Student: The target is the flagellar protein FliJ from Aneurinibacillus: MSFVYSFQKILDMKEKEKEQAEINYSKSIQVLHREQQRLAHLEQNKQNMEQRLLQRKKNVSLAELKTNYEYIDHLQRLIVQAGESKERAEKDVEAKQFILSERAMDQKIWEKLKENSFEKYMKRVRQIEQKELDEIAVVRYYRQRVNPR

The starting antibody Fv is: VH: DVQLQESGPSLVKPSQTLSLTCSVTGDSLTINDWSWIRKFPGNRLEYMGYVYSDGSTYYNPSLKSRISITRDTSKNQYYLDLNSVTTEDTATYYCANPDLEYWGQGTLVTVSA VL: DIVLTQSPATLSVTPGNSVSLSCRASQSIITNLHWYQQKSHESPRLLIKYSRSLESGIPSRFRGRGRGTRFRLSINSVETEDFGMYFCQQSLKQPVTFGGGTKLEIK

The two are predicted to dock like this:
């Protein structure tokens, strides 16, 4: 007697769904780390330029000053855009984490159902084996009494 | 399909700048990131950096300020400049993108006096 | 930096047999681990992305498994075209890093 689980295809499907959700979560974390790093680099570039303006040598022309402040304004606009991209990436991580949590719960439920089915199967196997042993003992008892030779 | 092709000199003298070009066909440089990787003798791979779709760059800290990655979107080419090279920079250089799925054929650059 | 350690460094196998290659990360990379094959005088070829996703055009005898810090690449019934170098690569954190490689060679 062997155990065959009638809903094995559904269990396999739930495992695949969990695996795909885990991949999607991993991708979202990678994207978030890239956006965090890009924002940090832009902020450092702006800080470095601001420090150079504070420590620059004398006799800076008006045109040179204008160019430097225009570049700082450009960096600030990029920082705002990168901040928005980082926020979108954070929301995506939250969404993917939620989906992964749901798929993991579904998979655990179906694993438990299979365990329950296996326990029922094993109870039946033990009952059949005990009944067979009882029948052998009865046959041996009558053989000894009926055919002493 | 996306195709990448490295080009540049195969021999560079120490202390000079190593300059390579990657020509891309089948995709636009204004989409995704575009990377440089190198493979040293002895099969060690090192990720060098990328240029992103908005023109911002990332450089591996191991290369410090020696590396520069630039692009020309009108030619659909991006470039690697590595300053102050030594014999330790001898490697096969690859361009790649996106997610390192498409690689160029690689170009061996030897740094020797 | 996240260090990827590949083992064994060299693996000798007779065609038709199966093999398994190992990659260990110095910290969890979730499933952000990718596998490449590189034959002599060729560019690296992506085989598996995100630990277990088989790239289009890659034979089904290649299979990836693992999460966290321990990953494996299996090749069922190795064919003569499979001999070469195999690299793992992580993409979770910058800088992107590669393992030192496993050479798969004919026994």
């Amino acid at each position: 007697m062997s155990f065959v689980y009638s809903f094995q295809k559904i269990l396999d499907m739930k495992e695949k769904e969990k695996e795909q959700a885990e991949i999607n979560y991993s991708k979202s974390i990678q994207v978030l780390h890239r956006e965090q790093q890009r924002l940090a680099h832009l902020e450092q570039n702006k800080q470095n330029m601001e420090q150079r303006l504070l420590q620059r040598k004398k006799n800076v022309s008006l045109a040179e000053l204008k160019t430097n402040y225009e570049y700082i304004d450009h960096l600030q606009r990029l920082i705002v855009q990168a901040g928005e991209s980082k926020e979108r990436a954070e929301k995506d991580v939250e969404a993917k984490q939620f989906i992964l949590s749901e798929r993991a719960m579904d998979q655990k439920i179906w694993e438990k159902l299979k365990e329950n089915s296996f326990e029922k199967y094993m109870k039946r196997v033990r009952q059949i084996e005990q009944k067979e042993l009882d029948e052998i003992a009865v046959v041996r008892y009558y053989r000894q009494r009926v055919n002493p030779r | 399909d996306v195709q990448l092709q490295e080009s540049g000199p195969s021999l560079v003298k120490p202390s000079q700048t190593l300059s390579l070009t990657c020509s891309v066909t089948g995709d636009s440089l204004t989409i995704n990131d575009w990377s440089w990787i190198r493979k040293f003798p002895g099969n060690r791979l090192e990720y060098m950096g990328y240029v992103y779709s908005d023109g911002s760059t990332y450089y591996n800290p191991s290369l410090k300020s020696r590396i520069s990655i630039t692009r020309d979107t009108s030619k659909n080419q991006y470039y690697l400049d590595l300053n102050s090279v030594t014999t330790e920079d001898t490697a096969t250089y690859y361009c790649a993108n996106p997610d390192l799925e498409y690689w160029g054929q690689g170009t061996l650059v030897t740094v020797s006096a | 930096d996240i260090v990827l350690t590949q083992s064994p460094a060299t693996l000798s196998v007779t065609p038709g047999n199966s093999v398994s290659l190992s990659c260990r990360a110095s910290q969890s990379i979730i499933t952000n681990l990718h596998w490449y094959q590189q034959k002599s005088h060729e560019s690296p070829r992506l085989l598996i992305k995100y630990s277990r996703s088989l790239e289009s055009g890659i034979p089904s005898r290649f299979r990836g498994r693992g999460r966290g810090t321990r990953f494996r690449l299996s090749i069922n019934s190795v064919e003569t075209e499979d001999f070469g170098m195999y690299f793992c690569q992580q993409s979770l954190k910058q800088p992107v890093t590669f393992g030192g490689g496993t050479k798969l060679e004919i026994k």

Where do they meet?

Tutor: Along a helical stretch of FliJ, roughly E19 to R38. VL covers E19 to Q37, and VH meets R34, Q37 and R38. Antibody residues are labelled VH or VL and numbered sequentially along each chain; unlabelled residues are the target's. All structures and outcomes here are computed, not measured.

Student: What do VH Y52M and VL T31N do? VH Y52 lies against R38, while VL T31 touches E22 and hydrogen-bonds to S26.

Tutor: This design is predicted to bind worse. VH M52 reaches R34, Q37 and R38, but VL N31 keeps only E22, and VL N32 loses its hydrogen bond to the S26 backbone. A looser hold around S26 may be the cost.

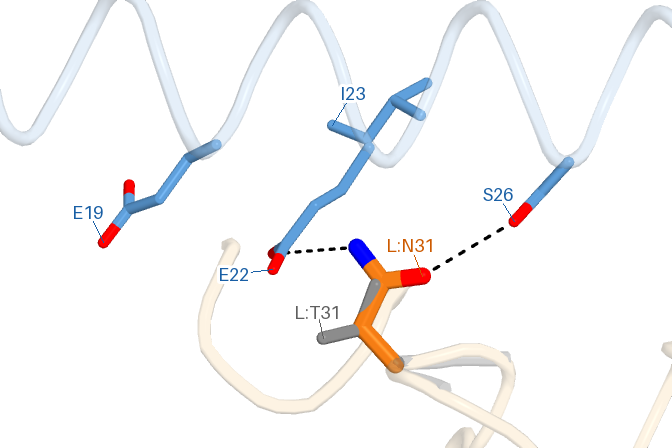
VL T31N beside E19, E22, I23 and S26, with the old side chain gray, the new one orange and target residues blue. In every panel, a dashed line is a polar contact in that particular model; only those that persist from model to model count as bonds in the text.

Student: And VH D33E with VH Y58E? VH D33 forms a salt bridge with R34, and VH Y58 rests on Q37.

Tutor: The modelled interaction is about unchanged, so the start remains the baseline. VH E33 keeps the bridge, and VH E58 still touches Q37 while hydrogen-bonding to the R38 backbone. Preserving both contacts may explain the tolerance.

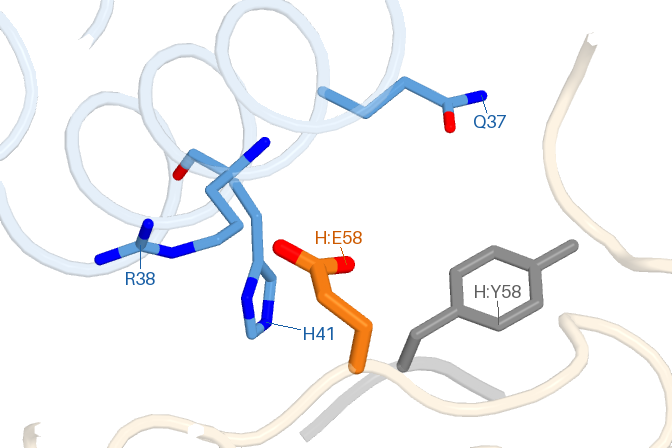
VH Y58E with Q37, R38 and H41.

Student: What about VH D33G and VH Y52T, at the residues meeting R34 and R38?

Tutor: The modelled interaction gets weaker, and no reliable pose emerges. Glycine cannot form the salt bridge to R34, a plausible cause, though the mutations are not separated.

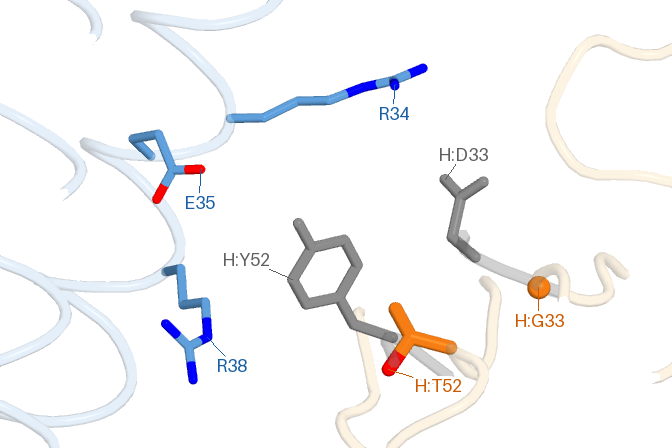
VH Y52T and VH D33G near R34, E35 and R38.

Student: Next come VH D54W, VL Y50I and VL S53M. VH D54 pairs with R38. VL Y50 lies on I23 and K27 and hydrogen-bonds to Q30, while VL S53 grazes I23.

Tutor: The design is predicted to bind far worse. Its placement is uncertain, so I can only infer that losing both a charge pair and a broad aromatic face is too much.

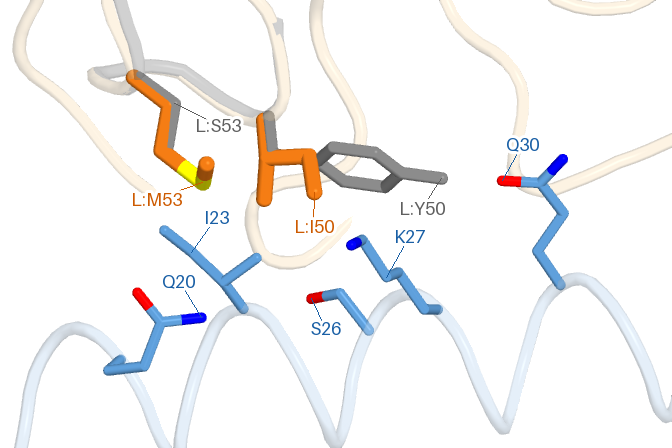
VL Y50I and VL S53M on the baseline pose, with Q20, I23, S26, K27 and Q30.

Student: How about VH D99Q, VL R52G and VL S91F? VH D99 skims Q30 and R34, VL R52 bridges to E19, and VL S91 hydrogen-bonds to Q30.

Tutor: The modelled interaction gets much weaker, with no trustworthy pose. Glycine gives up the charge facing E19, and phenylalanine has no hydroxyl to offer Q30. Either could matter.

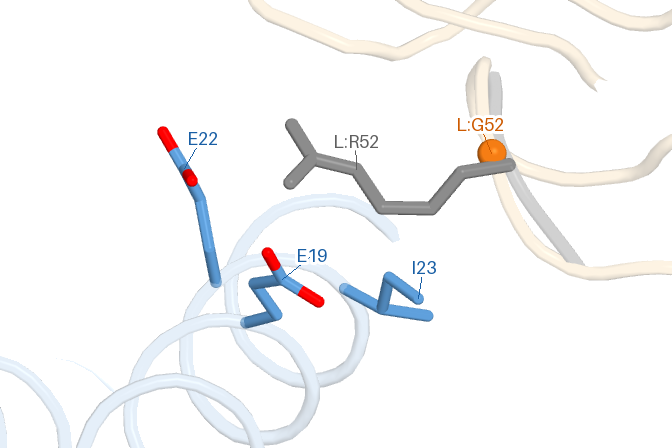
VL R52G on the baseline pose, with E19, E22 and I23.

Student: What of VL T31I and VL Q94L? The threonine meets E22 and S26, and the glutamine sits against Q37.

Tutor: This design is predicted to bind better and becomes the baseline. VL I31 packs across E22, I23 and S26, while VL L94 touches R34 and hydrogen-bonds through the backbone to Q37. Added nonpolar contact probably outweighs the lost bonds to S26, though either mutation could be responsible.

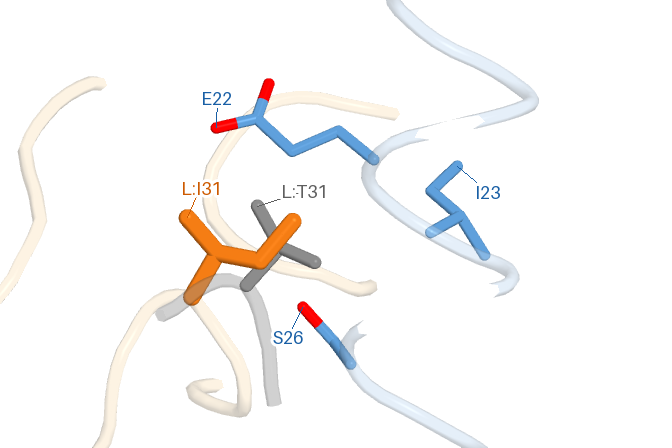
VL T31I with E22, I23 and S26.

Student: From there, what about VL N32E and VL S53T? VL N32 sits on S26 and hydrogen-bonds to its backbone; VL S53 only brushes I23.

Tutor: The modelled interaction gets much weaker, and no pose is dependable. I suspect the glutamate, which would bury a charge and cannot donate a hydrogen bond to a backbone carbonyl.

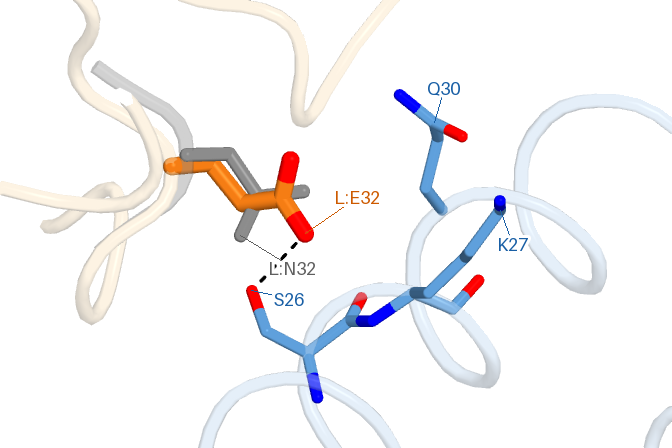
VL N32E with S26, K27 and Q30.

Student: And VL R52K, K93R and L94R? VL R52 now bridges to both E19 and E22, VL K93 rests on H33, and VL L94 meets R34 and Q37.

Tutor: That combination is predicted to bind worse. VL R93 adds a hydrogen bond to H33, but VL K52 bridges only to E19, and VL R94 brings positive charge close to R34. Repulsion and the lost pairing may outweigh the gains, which include a bridge from VH D99 to R34.

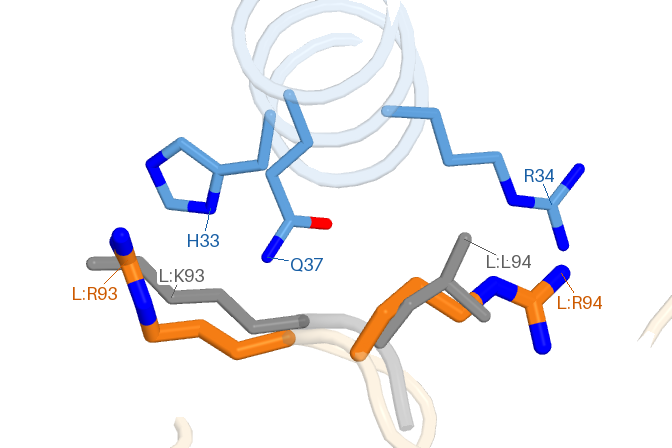
VL L94R and VL K93R with H33, R34 and Q37.

Student: What happens with VL I31H and VL Y50W? The isoleucine covers E22, I23 and S26, and the tyrosine now touches I23 and S26.

Tutor: Predicted binding stays about level, and the baseline stands. VL H31 still covers E22 and I23 and makes a backbone hydrogen bond with S26, while VL W50 lies on I23 and K27. The rings seem to cover much the same surface as before.

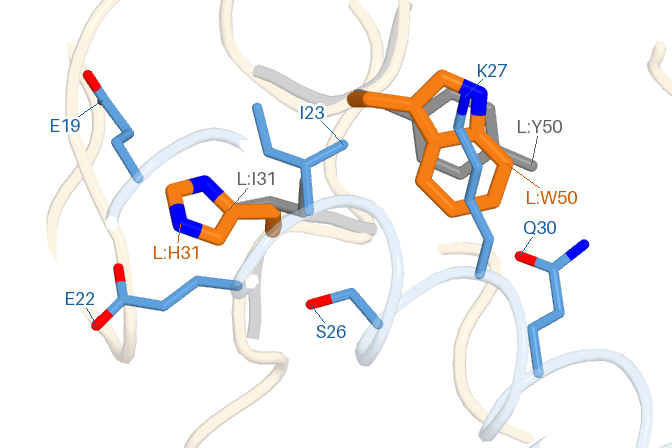
VL Y50W and VL I31H with E19, E22, I23, S26, K27 and Q30.

Student: Then VL I30L and VL S91Y? VL I30 touches I29, and VL S91 hydrogen-bonds to Q30.

Tutor: The modelled interaction gets stronger, and both mutations enter the baseline. VL L30 stays on I29, while VL Y91 both hydrogen-bonds to Q30 and packs against it. That extra surface may help, although the leucine could contribute too.

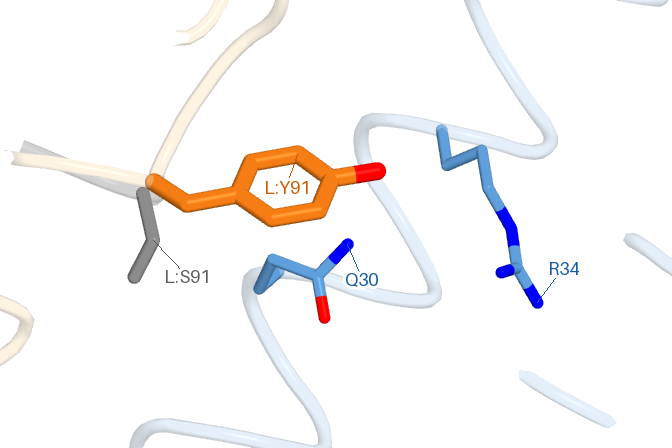
VL S91Y with Q30 and R34.

Student: Suppose VH Y52W comes with VL L30I, a return to isoleucine. VH Y52 now lies on R34, and VL L30 on I29.

Tutor: The pair is predicted to bind worse. Both new residues keep the same partners, so their contacts do not explain it. Nearby, the hydrogen bond between VL Y91 and Q30 shifts to the backbone.

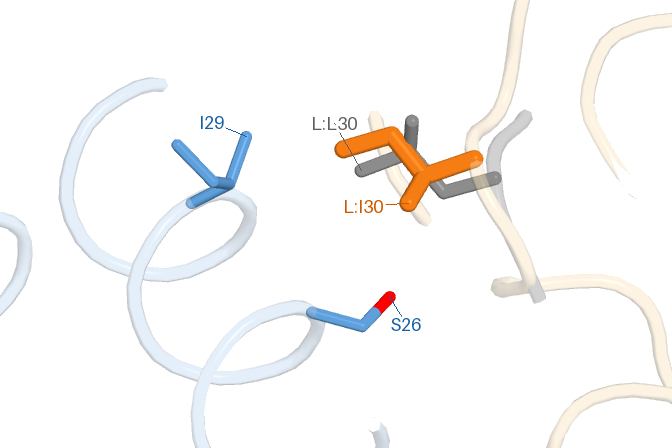
VL L30I with S26 and I29.

Student: What about VL L30Y and VL K93E, where the old residues pack against I29 and H33?

Tutor: The modelled interaction gets weaker. VL Y30 leaves I29 for Y25 and S26, VL E93 hardly reaches H33 or Q37, and VL Y91 loses its hydrogen bond to Q30. Letting go of I29 and H33 is a likely cause.

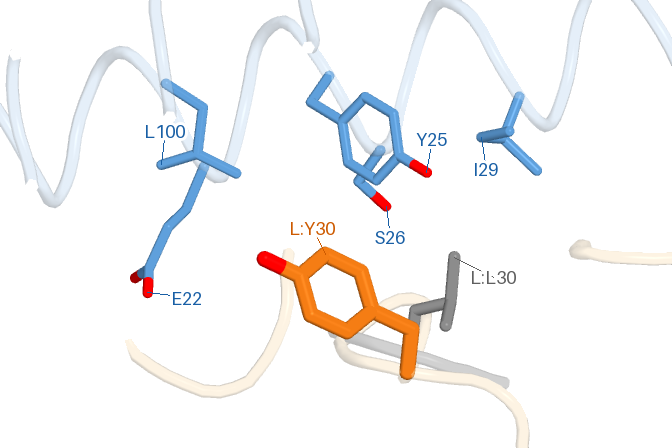
VL L30Y with E22, Y25, S26, I29 and L100.

Student: And VL Y50P with VL Y91L? The first tyrosine spans I23, S26 and K27, and the second holds Q30.

Tutor: This design is predicted to bind far worse and cannot be placed with confidence. Removing both rings probably strips away central packing, and proline may also distort its loop.

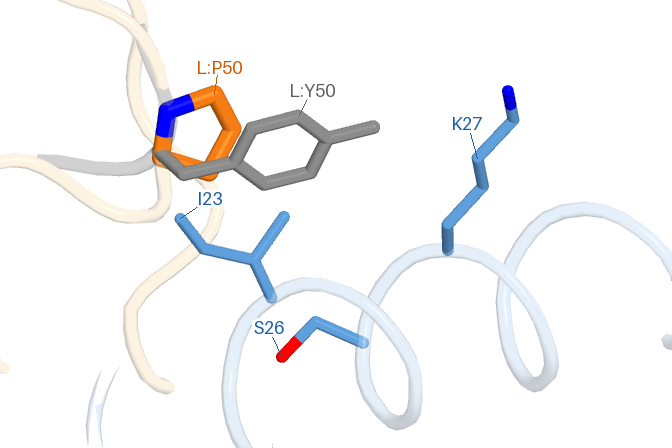
VL Y50P on the baseline pose, with I23, S26 and K27.

Student: How do VH S56V and VL L92K fare? VH S56 is just within reach of R38, and VL L92 nestles among I29, Q30 and H33.

Tutor: The modelled interaction gets much weaker, again without a reliable pose. Lysine is the likelier problem, since it puts a charge where leucine covers a partly nonpolar patch.

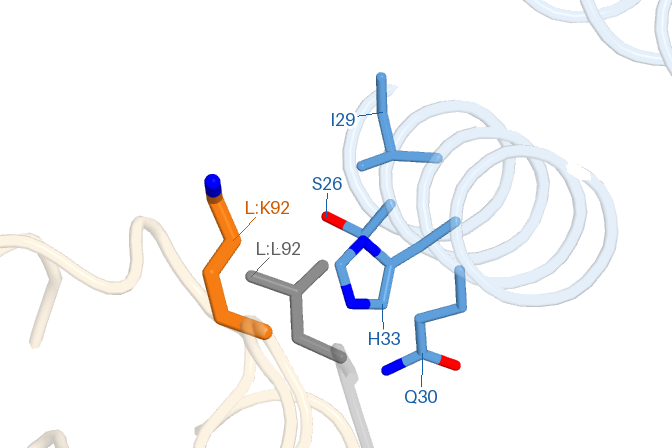
VL L92K with S26, I29, Q30 and H33.

Student: What about VL L30F and VL Y91V, at the residues contacting I29 and Q30?

Tutor: They are predicted to bind far worse. VL F30 moves from I29 to E22 and Y25, and VL V91 touches Q30 without a hydrogen bond. VL N32 also loses its bond to S26. As with tyrosine, a ring at VL 30 seems ill suited to I29, and valine offers Q30 less surface.

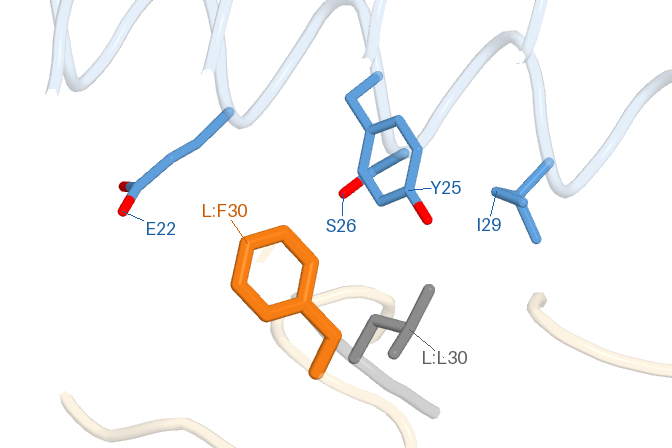
VL L30F with E22, Y25, S26 and I29.

Student: And VH Y52S, VL N32M and VL S53T? VH Y52 lies on R34, VL N32 packs and hydrogen-bonds at S26, and VL S53 grazes I23.

Tutor: The design is predicted to bind better and becomes the baseline. VL M32 stretches across S26, K27 and Q30, which may suit a flexible, uncharged side chain. VH S52 scarcely meets R34, but VH Y50 gains a hydrogen bond to it, while the bridge from VH D54 to R38 disappears. VL T53 still only grazes I23 and also appears in the weaker VL N32E design, so it seems an unlikely driver. No mutation is isolated, though.

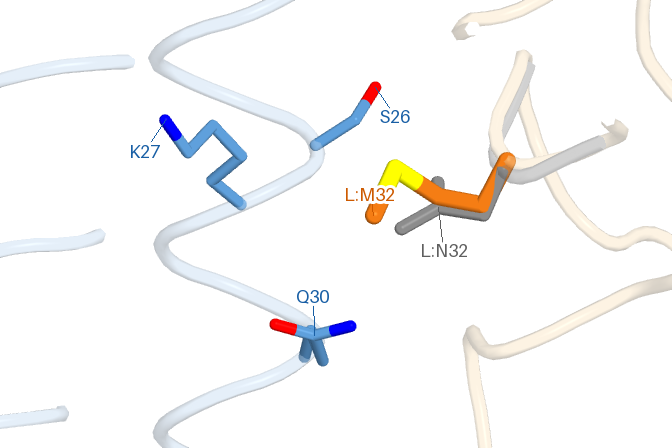
VL N32M with S26, K27 and Q30.

Student: Which design is best overall?

Tutor: That last one: VH: DVQLQESGPSLVKPSQTLSLTCSVTGDSLTINDWSWIRKFPGNRLEYMGYVSSDGSTYYNPSLKSRISITRDTSKNQYYLDLNSVTTEDTATYYCANPDLEYWGQGTLVTVSA VL: DIVLTQSPATLSVTPGNSVSLSCRASQSILIMLHWYQQKSHESPRLLIKYSRTLESGIPSRFRGRGRGTRFRLSINSVETEDFGMYFCQQYLKLPVTFGGGTKLEIK

It carries VH Y52S and VL I30L, T31I, N32M, S53T, S91Y and Q94L. It is predicted to bind far better than the start, with moderate confidence in the modelled interface.

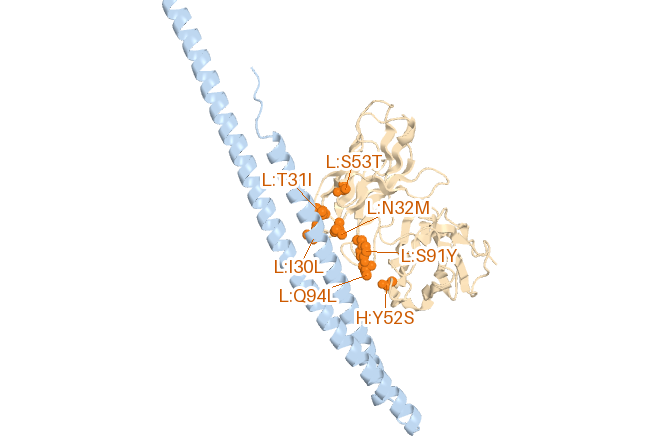
The final complex, with the target pale blue, the binder pale orange and side chains that differ from the start as orange spheres.

Student: So what does this target want from a binder?

Tutor: The predictions favor uncharged packing along the middle of the site, flanked by complementary charges. VL carries most of it: leucines at VL 30 and 92 against I29, isoleucine or histidine at VL 31 over E22 and I23, methionine at VL 32 across S26, K27 and Q30, an aromatic ring at VL 50 on I23 and K27, and tyrosine at VL 91 on Q30. VL K93 and L94 extend the contact to H33 and Q37. On the flanks, VL R52 and R67 pair with E19 and E22, and an acid at VH 33 pairs with R34, supported by VH Y50.

The predictions disfavor charges at VL 32 and 92, positive charge near R34, rings at VL 30, and loss of the rings at VL 50 and 91. Since every design combines mutations, each preference is an inference.